# Mutating a nanobody against the PDZ domain of a Chlamydia DegP-like protease

The target was the PDZ domain of a probable periplasmic DegP-like serine endoprotease from *Chlamydia pneumoniae*: QLIRDGQVTRGFLGVTLQPIDAELAACYKLEKVYGALVTDVVKGSPADKAGLKQEDVIIAYNGKEVDSLSMFRNAVSLMNPDTRIVLKVVRE

The starting binder was a 126-residue nanobody: QVQLVESGGGSVQAGGSLRLSCAASGNDILRYTVGWFRQAPGKEREGVAALDAKELTPYYADSVKGRFTVSLDNAKNTVYLQMNSLKPEDTALYYCAARHRRRLGDPLEERYYRYWGQGTQVTVSA

Here is the predicted structure of the unmutated complex.
Amino acid sequence: QLIRDGQVTRGFLGVTLQPIDAELAACYKLEKVYGALVTDVVKGSPADKAGLKQEDVIIAYNGKEVDSLSMFRNAVSLMNPDTRIVLKVVRE
Amino acid sequence: QVQLVESGGGSVQAGGSLRLSCAASGNDILRYTVGWFRQAPGKEREGVAALDAKELTPYYADSVKGRFTVSLDNAKNTVYLQMNSLKPEDTALYYCAARHRRRLGDPLEERYYRYWGQGTQVTVSA
Repeated sequence: QLIRDGQVTRGFLGVTLQPIDAELAACYKLEKVYGALVTDVVKGSPADKAGLKQEDVIIAYNGKEVDSLSMFRNAVSLMNPDTRIVLKVVRE
Repeated sequence: QVQLVESGGGSVQAGGSLRLSCAASGNDILRYTVGWFRQAPGKEREGVAALDAKELTPYYADSVKGRFTVSLDNAKNTVYLQMNSLKPEDTALYYCAARHRRRLGDPLEERYYRYWGQGTQVTVSA
């Protein structure tokens, strides 16, 4: 078993993400350019079971703002696999 | 948030033409990539054409290249699908769909579209 299968943040939660640019931030009426856009949710994954959907913008996790996609990925990669993550999302 | 209504479907003989309309309301169509999808009886829904409405960049499935054209009427907040040289194989329920234009991914992949119309039937008789 590859360590990456168990430790890859995107694979573990079951989401594909992209950065938020200024145009997307304006579309979602974000007060600044931040967050991460969900581009795909793996069926049956923890993210799917939690009700996360394509086009959601993740703006906070466990009370901390998502300043960038890189920051979010790094933060999640350092978490224990059993850690509960509470996501704050903007959905149109 | 954006609502889409298709119109223009109908019955035509092979070799004929139809123009489908996808009228958007509730938001500016220039924010979206608009895709056209179709589902023939017993088949999976497939991407046919798409348009980045701001840049006017079109995309076409191989099966329709040279026969179908997408275009925008910004004043009417509407995208059109002009279908020429229609074949019986083009018979299907046609849907328009929209996604934010800055959202990455294959413009003909239906899974990447969030907002959907109800569909309009196109029937092409031999």

Residues are numbered sequentially along each chain, not by an antibody scheme. All structures and binding outcomes here were computed, and none was measured.

The target's site comprised helix residues E23, L24, C27 and Y28, strand residues Q18, L37, T39, D40 and E55, and loop residues D21, Q54 and E92. The nanobody met it mainly through CDR3, with H100, R101, R102, R103, L104, R111 and Y115. Each step mutated the binder and was compared with the best design so far, initially the starting sequence.

## 1. R111→H + R114→Q

These CDR3 mutations gave a predicted loss. Binder R111 had formed a salt bridge with the target's D40, whereas histidine lay against D40 and Q54 and hydrogen-bonded to them. Q114 hydrogen-bonded to the target's E55, which the arginine had only grazed. Removing positive charge beside an acidic surface may have outweighed the new bonds.

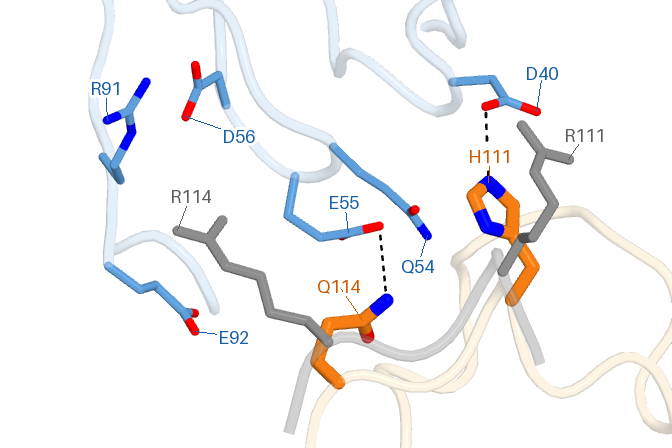
R111→H + R114→Q near the target's D40, Q54, E55 and E92, with old side chains gray, new ones orange and target residues blue. Only one of the repeated predictions is pictured each time, with dashes for its possible hydrogen bonds; the discussion ignores those that don't recur across predictions.

## 2. Y112→L + Y115→F

A large predicted loss followed, and the complex could not be modelled reliably. Binder Y112 had only brushed the target's T39, D40 and Q54, while Y115 had hydrogen-bonded to the target's E92. Phenylalanine lacks the hydroxyl for that bond, a plausible cost, although the leucine may also have disturbed CDR3.

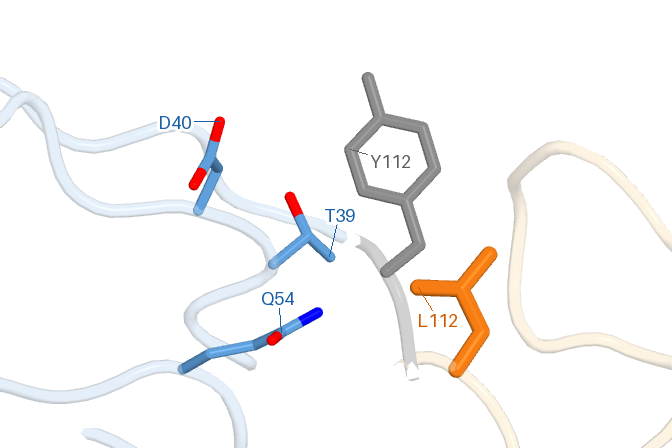
Y112→L beside the target's T39, D40 and Q54.

## 3. R31→S + L104→R

The outcome was a predicted loss. In CDR1, serine gave up R31's faint contact with the target's C27. In CDR3, R104 kept the backbone hydrogen bond to the target's Q18 and also reached P19, while binder R102 gained a salt bridge with the target's E23. The contacts looked richer and did not explain the result.

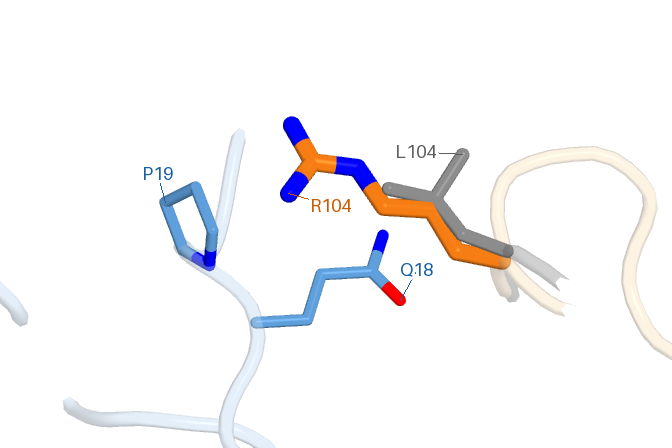
L104→R beside the target's Q18 and P19.

## 4. R111→F + R114→K

This pair produced a predicted loss. Binder F111 rested against the target's D40 and Q54 and kept the backbone bond to Q54, but could not form a salt bridge. K114 leaned on the target's E55, and binder R103 lost its hydrogen bond to Q54. A nonpolar ring was probably a poor neighbour for an aspartate.

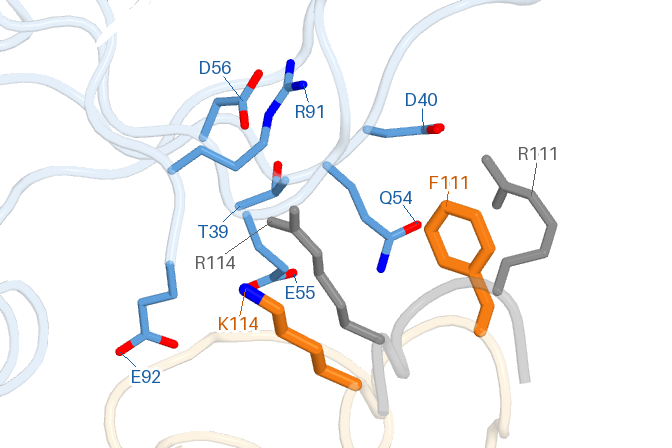
R111→F + R114→K near the target's D40, Q54, E55 and E92.

## 5. H100→W + Y112→N

These mutations brought a predicted gain. Binder H100 had sat against the target's L24, C27 and Y28 and hydrogen-bonded to E92. Tryptophan covered the same patch, extended over E92 and hydrogen-bonded to Y28 instead. N112 only skimmed the target's Q54. In CDR1, binder N27 gained a hydrogen bond to E92, and R31 settled against the target's C27.

The larger ring probably buried the hydrophobic helix face more fully, although the asparagine may have contributed. Both mutations were carried forward in the new best design so far.

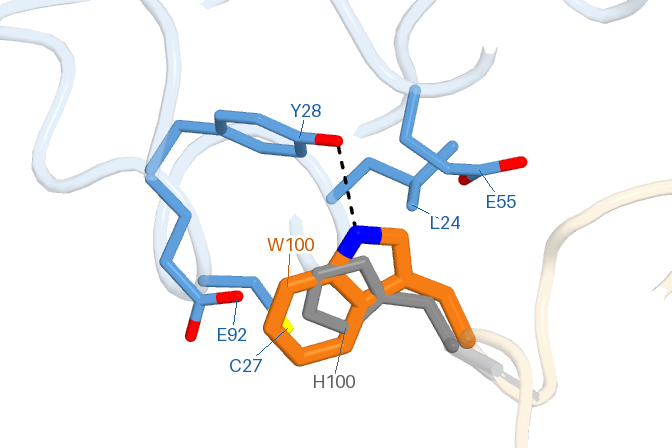
H100→W beside the target's L24, C27, Y28, E55 and E92.

## 6. R103→L + N112→Y

The result was a large predicted loss, with no dependable binding arrangement. Binder R103 had lain along the target's T39, hydrogen-bonded to its backbone and to Q54, and formed a salt bridge with E55. Leucine's side chain can make none of those polar bonds. Since Y112 merely restored a starting residue, losing the arginine was the likelier cause.

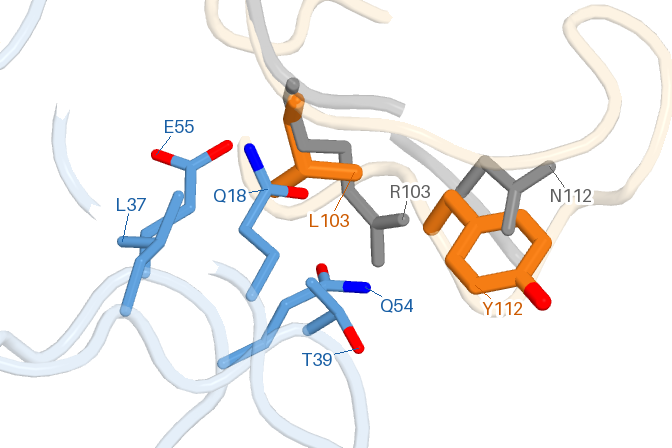
R103→L + N112→Y near the target's Q18, L37, T39, Q54 and E55.

## 7. Y32→W + R111→Y

Here the predicted loss was large, and the nanobody's placement became uncertain. Binder Y32, in CDR1, had scarcely touched the target's E92, while R111 had paired with the target's D40. Either new ring might have crowded its surroundings, but their effects could not be separated.

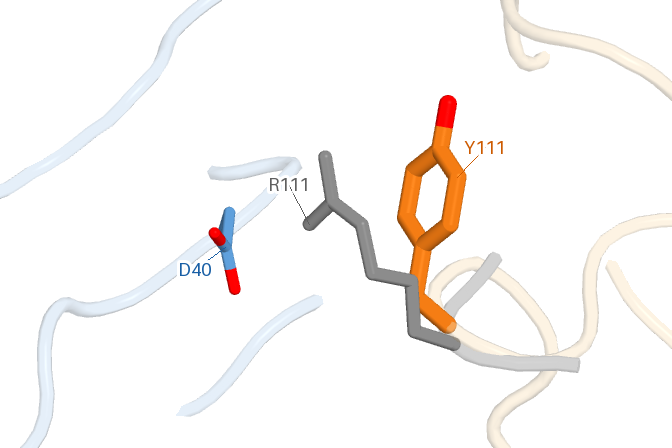
R111→Y beside the target's D40, with the variant laid onto the earlier design's pose.

## 8. R31→D + R102→Y

These mutations caused a large predicted loss and left no trustworthy complex. Binder R102 had stretched across the target's D21, E23 and L24, with a salt bridge to D21 and a backbone bond to Q18. Tyrosine removed that charge, and aspartate reversed the charge of R31, which had rested on the target's C27. Both changes probably worsened the match to an acidic site.

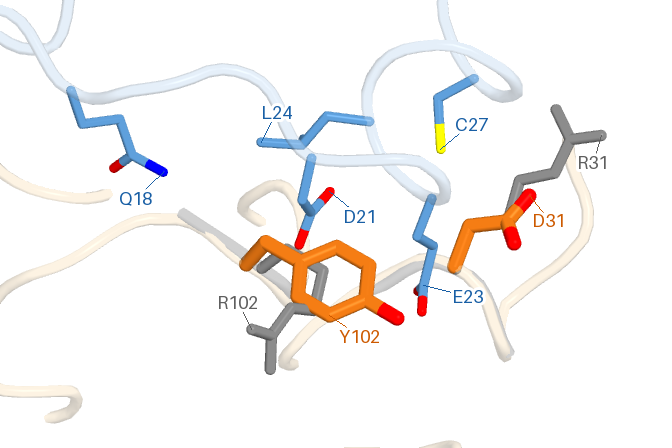
R31→D + R102→Y near the target's Q18, D21, E23, L24 and C27, with the variant laid onto the earlier design's pose.

## 9. W100→H + L104→Y

A predicted loss resulted. Binder H100 still touched the target's L24, C27 and Y28, but traded the Y28 hydrogen bond for bonds to E92 and, through the backbone, E55. Y104 kept the backbone bond to the target's Q18 and reached P19. Binder R31 gained a salt bridge with E92 and a bond to the target's C27 backbone. A loss despite these additions was consistent with tryptophan's value, though Y104 could have shared responsibility.

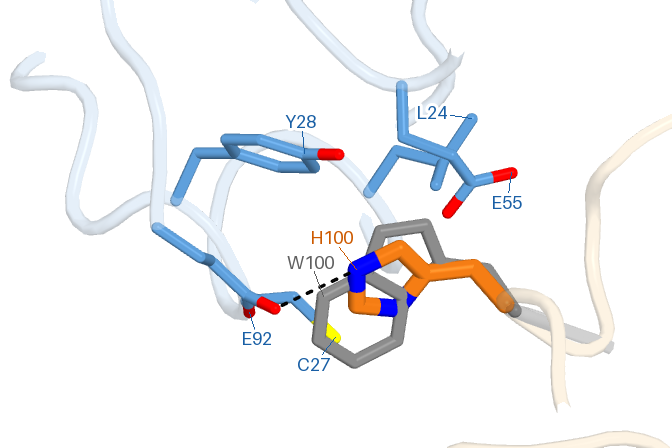
W100→H beside the target's L24, C27, Y28, E55 and E92.

## 10. Y32→F + R111→Q

Predicted binding was essentially unchanged, and neither mutation was kept. Binder F32 made no lasting contact, and Q111 lost the salt bridge with the target's D40 but retained the backbone bond to Q54. The binder's N-terminal Q1 engaged the target's E92, while the N27, R31 and R103 contacts with the target's E92, C27 and Q54, respectively, disappeared.

The D40 salt bridge therefore seemed dispensable in this combination. Flexible, polar glutamine may have fitted position 111 more comfortably than the rings tried earlier.

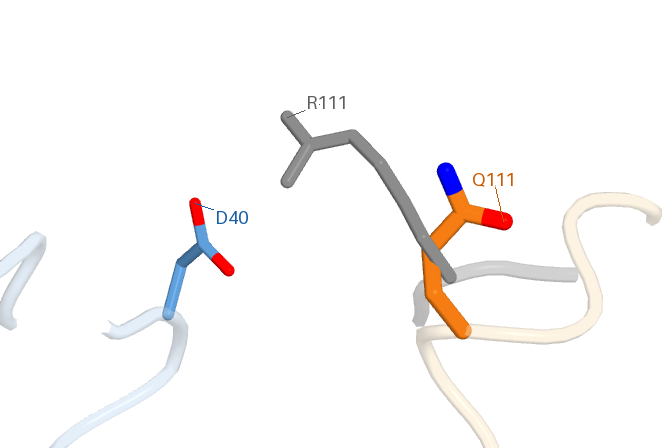
R111→Q beside the target's D40.

## 11. Y32→K + N112→Q

This combination led to a large predicted loss. Binder K32 grazed the target's E55 rather than E92, and Q112 remained at the fringe of the target's Q54. Elsewhere, binder R101 and R102 lay less snugly against the target's E23 and D21, and R103 lost its bond to Q54. These peripheral mutations may have acted indirectly, by shifting CDR3.

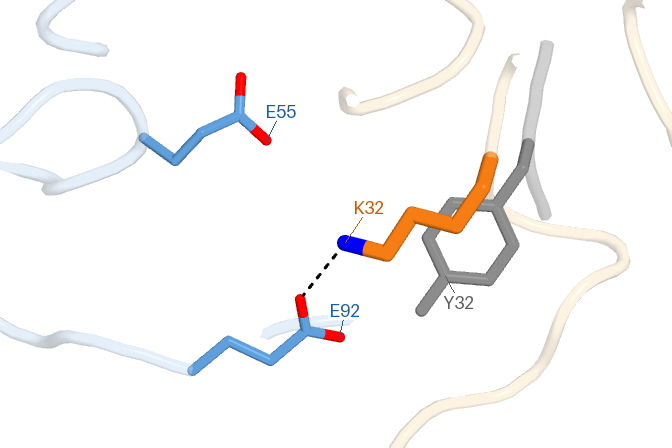
Y32→K near the target's E55 and E92.

## 12. R31→I + R102→S

The prediction was a large loss, without a reliable docked structure. Serine at binder position 102 was too short to span the target's D21, E23 and L24 and had no charge for D21. Isoleucine replaced the arginine beside the target's C27. As in step 8, both positions lost their positive charge, so neither could be singled out.

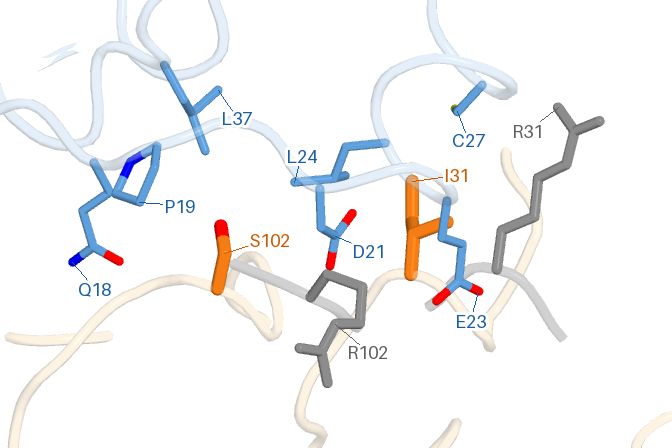
R31→I + R102→S near the target's Q18, D21, E23, L24 and C27.

## 13. R103→S + R111→T

Another large predicted loss followed, and the model could not settle on a pose. The binder's arginines had reached the target's T39, Q54 and E55 from position 103 and D40 from position 111. The short, neutral replacements probably could not. Since step 10 had tolerated a neutral residue at 111, suspicion fell more on S103.

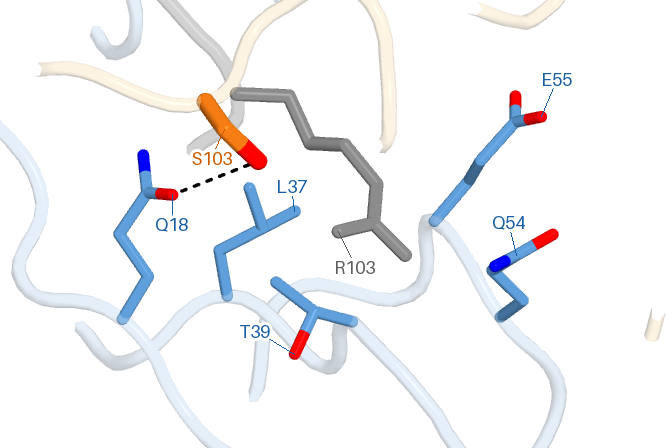
R103→S near the target's Q18, L37, T39, Q54 and E55.

## 14. Y32→E + Y115→R

The pair gave a large predicted loss, with the interface left undefined. Both binder tyrosines had been near the target's E92, Y32 skimming it and Y115 hydrogen-bonding to it. Arginine could in principle pair with E92, whereas glutamate would repel it. That made E32 the more plausible culprit, although this step alone could not show it.

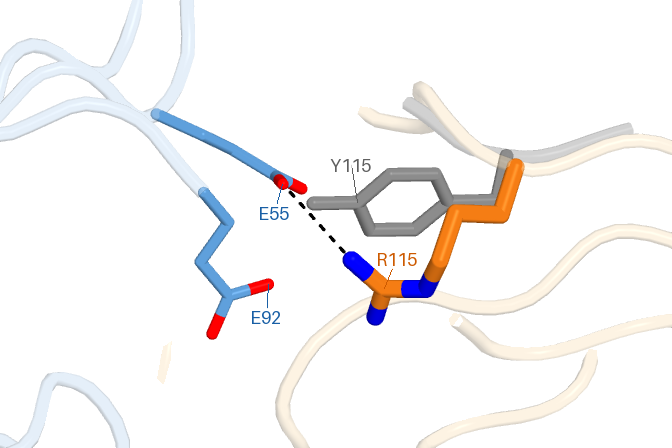
Y115→R beside the target's E55 and E92.

## 15. R103→I + L104→K

These neighbouring mutations yielded a large predicted loss and no credible pose. Isoleucine could not reproduce binder R103's polar bonds to the target's T39, Q54 and E55. Lysine replaced the leucine that had lain against the target's Q18. It preserved the loop's net charge, which suggested that the placement of charge mattered as well as its total.

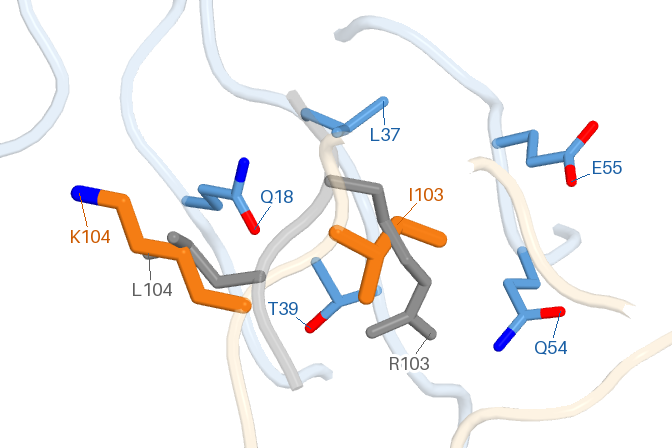
R103→I + L104→K near the target's Q18, L37, T39, Q54 and E55.

## 16. R101→V + R103→L

A large loss was predicted, again without a well-defined complex. Valine removed binder R101's salt bridge with the target's E23, and leucine removed R103's polar bonds. Every variant lacking R103 had now fared this badly, although each carried another mutation. The separate cost of V101 remained unknown.

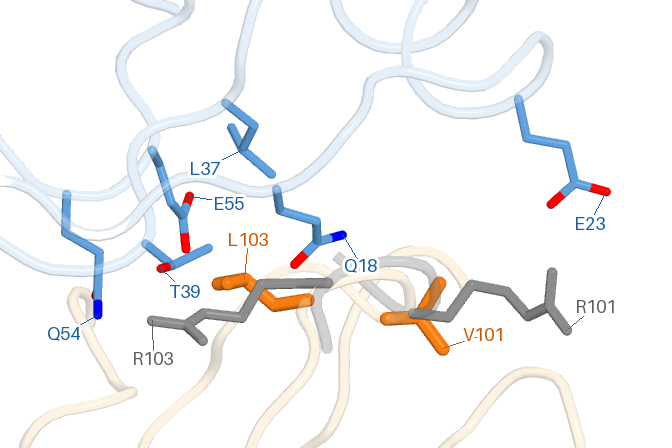
R101→V + R103→L near the target's Q18, E23, T39, Q54 and E55.

## 17. R102→K + Y115→R

This pair delivered a predicted gain, and both mutations were kept. Binder K102 preserved the arginine's contacts with the target's D21, E23 and L24, including the D21 salt bridge, along with the backbone bond to Q18. R115 replaced tyrosine's hydrogen bond to the target's E92 with salt bridges to E55 and E92. Binder W100 also came to rest against E55, while R103 lost its salt bridge there.

The new charge pairing plausibly drove the gain, though lysine's share was not isolated. R115's presence here also pointed to E32 as the problem in step 14.

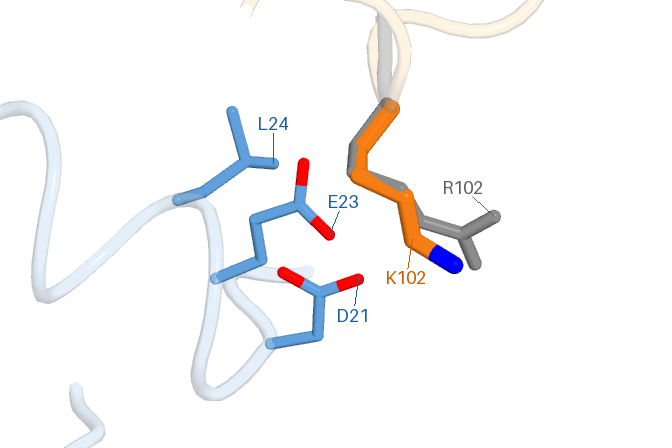
R102→K beside the target's D21, E23 and L24.

## The final design

The best design overall came from step 17 and carried H100→W + R102→K + Y112→N + Y115→R. It showed a large predicted gain over the start, with a confidently modelled interface.

Its sequence was: QVQLVESGGGSVQAGGSLRLSCAASGNDILRYTVGWFRQAPGKEREGVAALDAKELTPYYADSVKGRFTVSLDNAKNTVYLQMNSLKPEDTALYYCAARWRKRLGDPLEERNYRRWGQGTQVTVSA

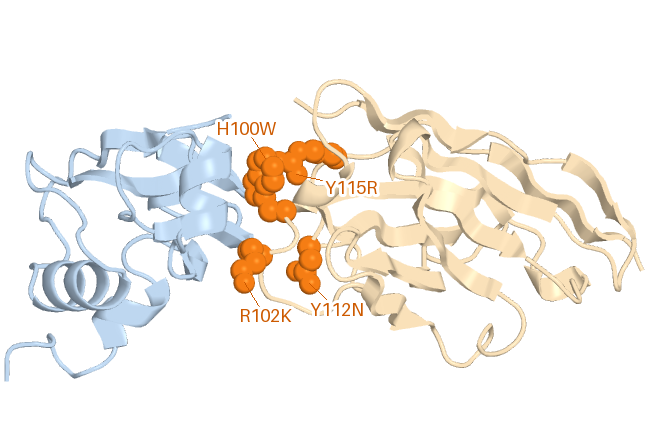
The whole final complex, with the target pale blue, the binder pale orange and side chains that differ from the start shown as orange spheres.

## What this target wants from a binder

The predictions favored a positively charged CDR3 with a large aromatic anchor. Tryptophan at binder position 100 covered the target's L24, C27 and Y28. Long, basic side chains served the surrounding acids: R101 met the target's E23, lysine or arginine at 102 met D21, R114 met E55, and R115 met E55 and E92.

Binder R103 appeared especially worth keeping, probably for its reach to the target's T39 backbone and Q54, since its E55 salt bridge was absent from the final design. Backbone bonds from binder positions 102 and 104 held the target's Q18, and no variant replacing L104 did better. Position 111 suited a long polar residue, either arginine or glutamine. In CDR1, binder N27 added a hydrogen bond to the target's E92.

The predictions disfavored variants with short or nonpolar residues at 103, neutral ones at 102, rings at 111, or acidic ones at 31 and 32. Because mutations came in pairs, these preferences remained inferences. Extra contacts alone did not ensure a predicted gain, and the designs that did best kept CDR3's charges within reach of the target's acidic residues.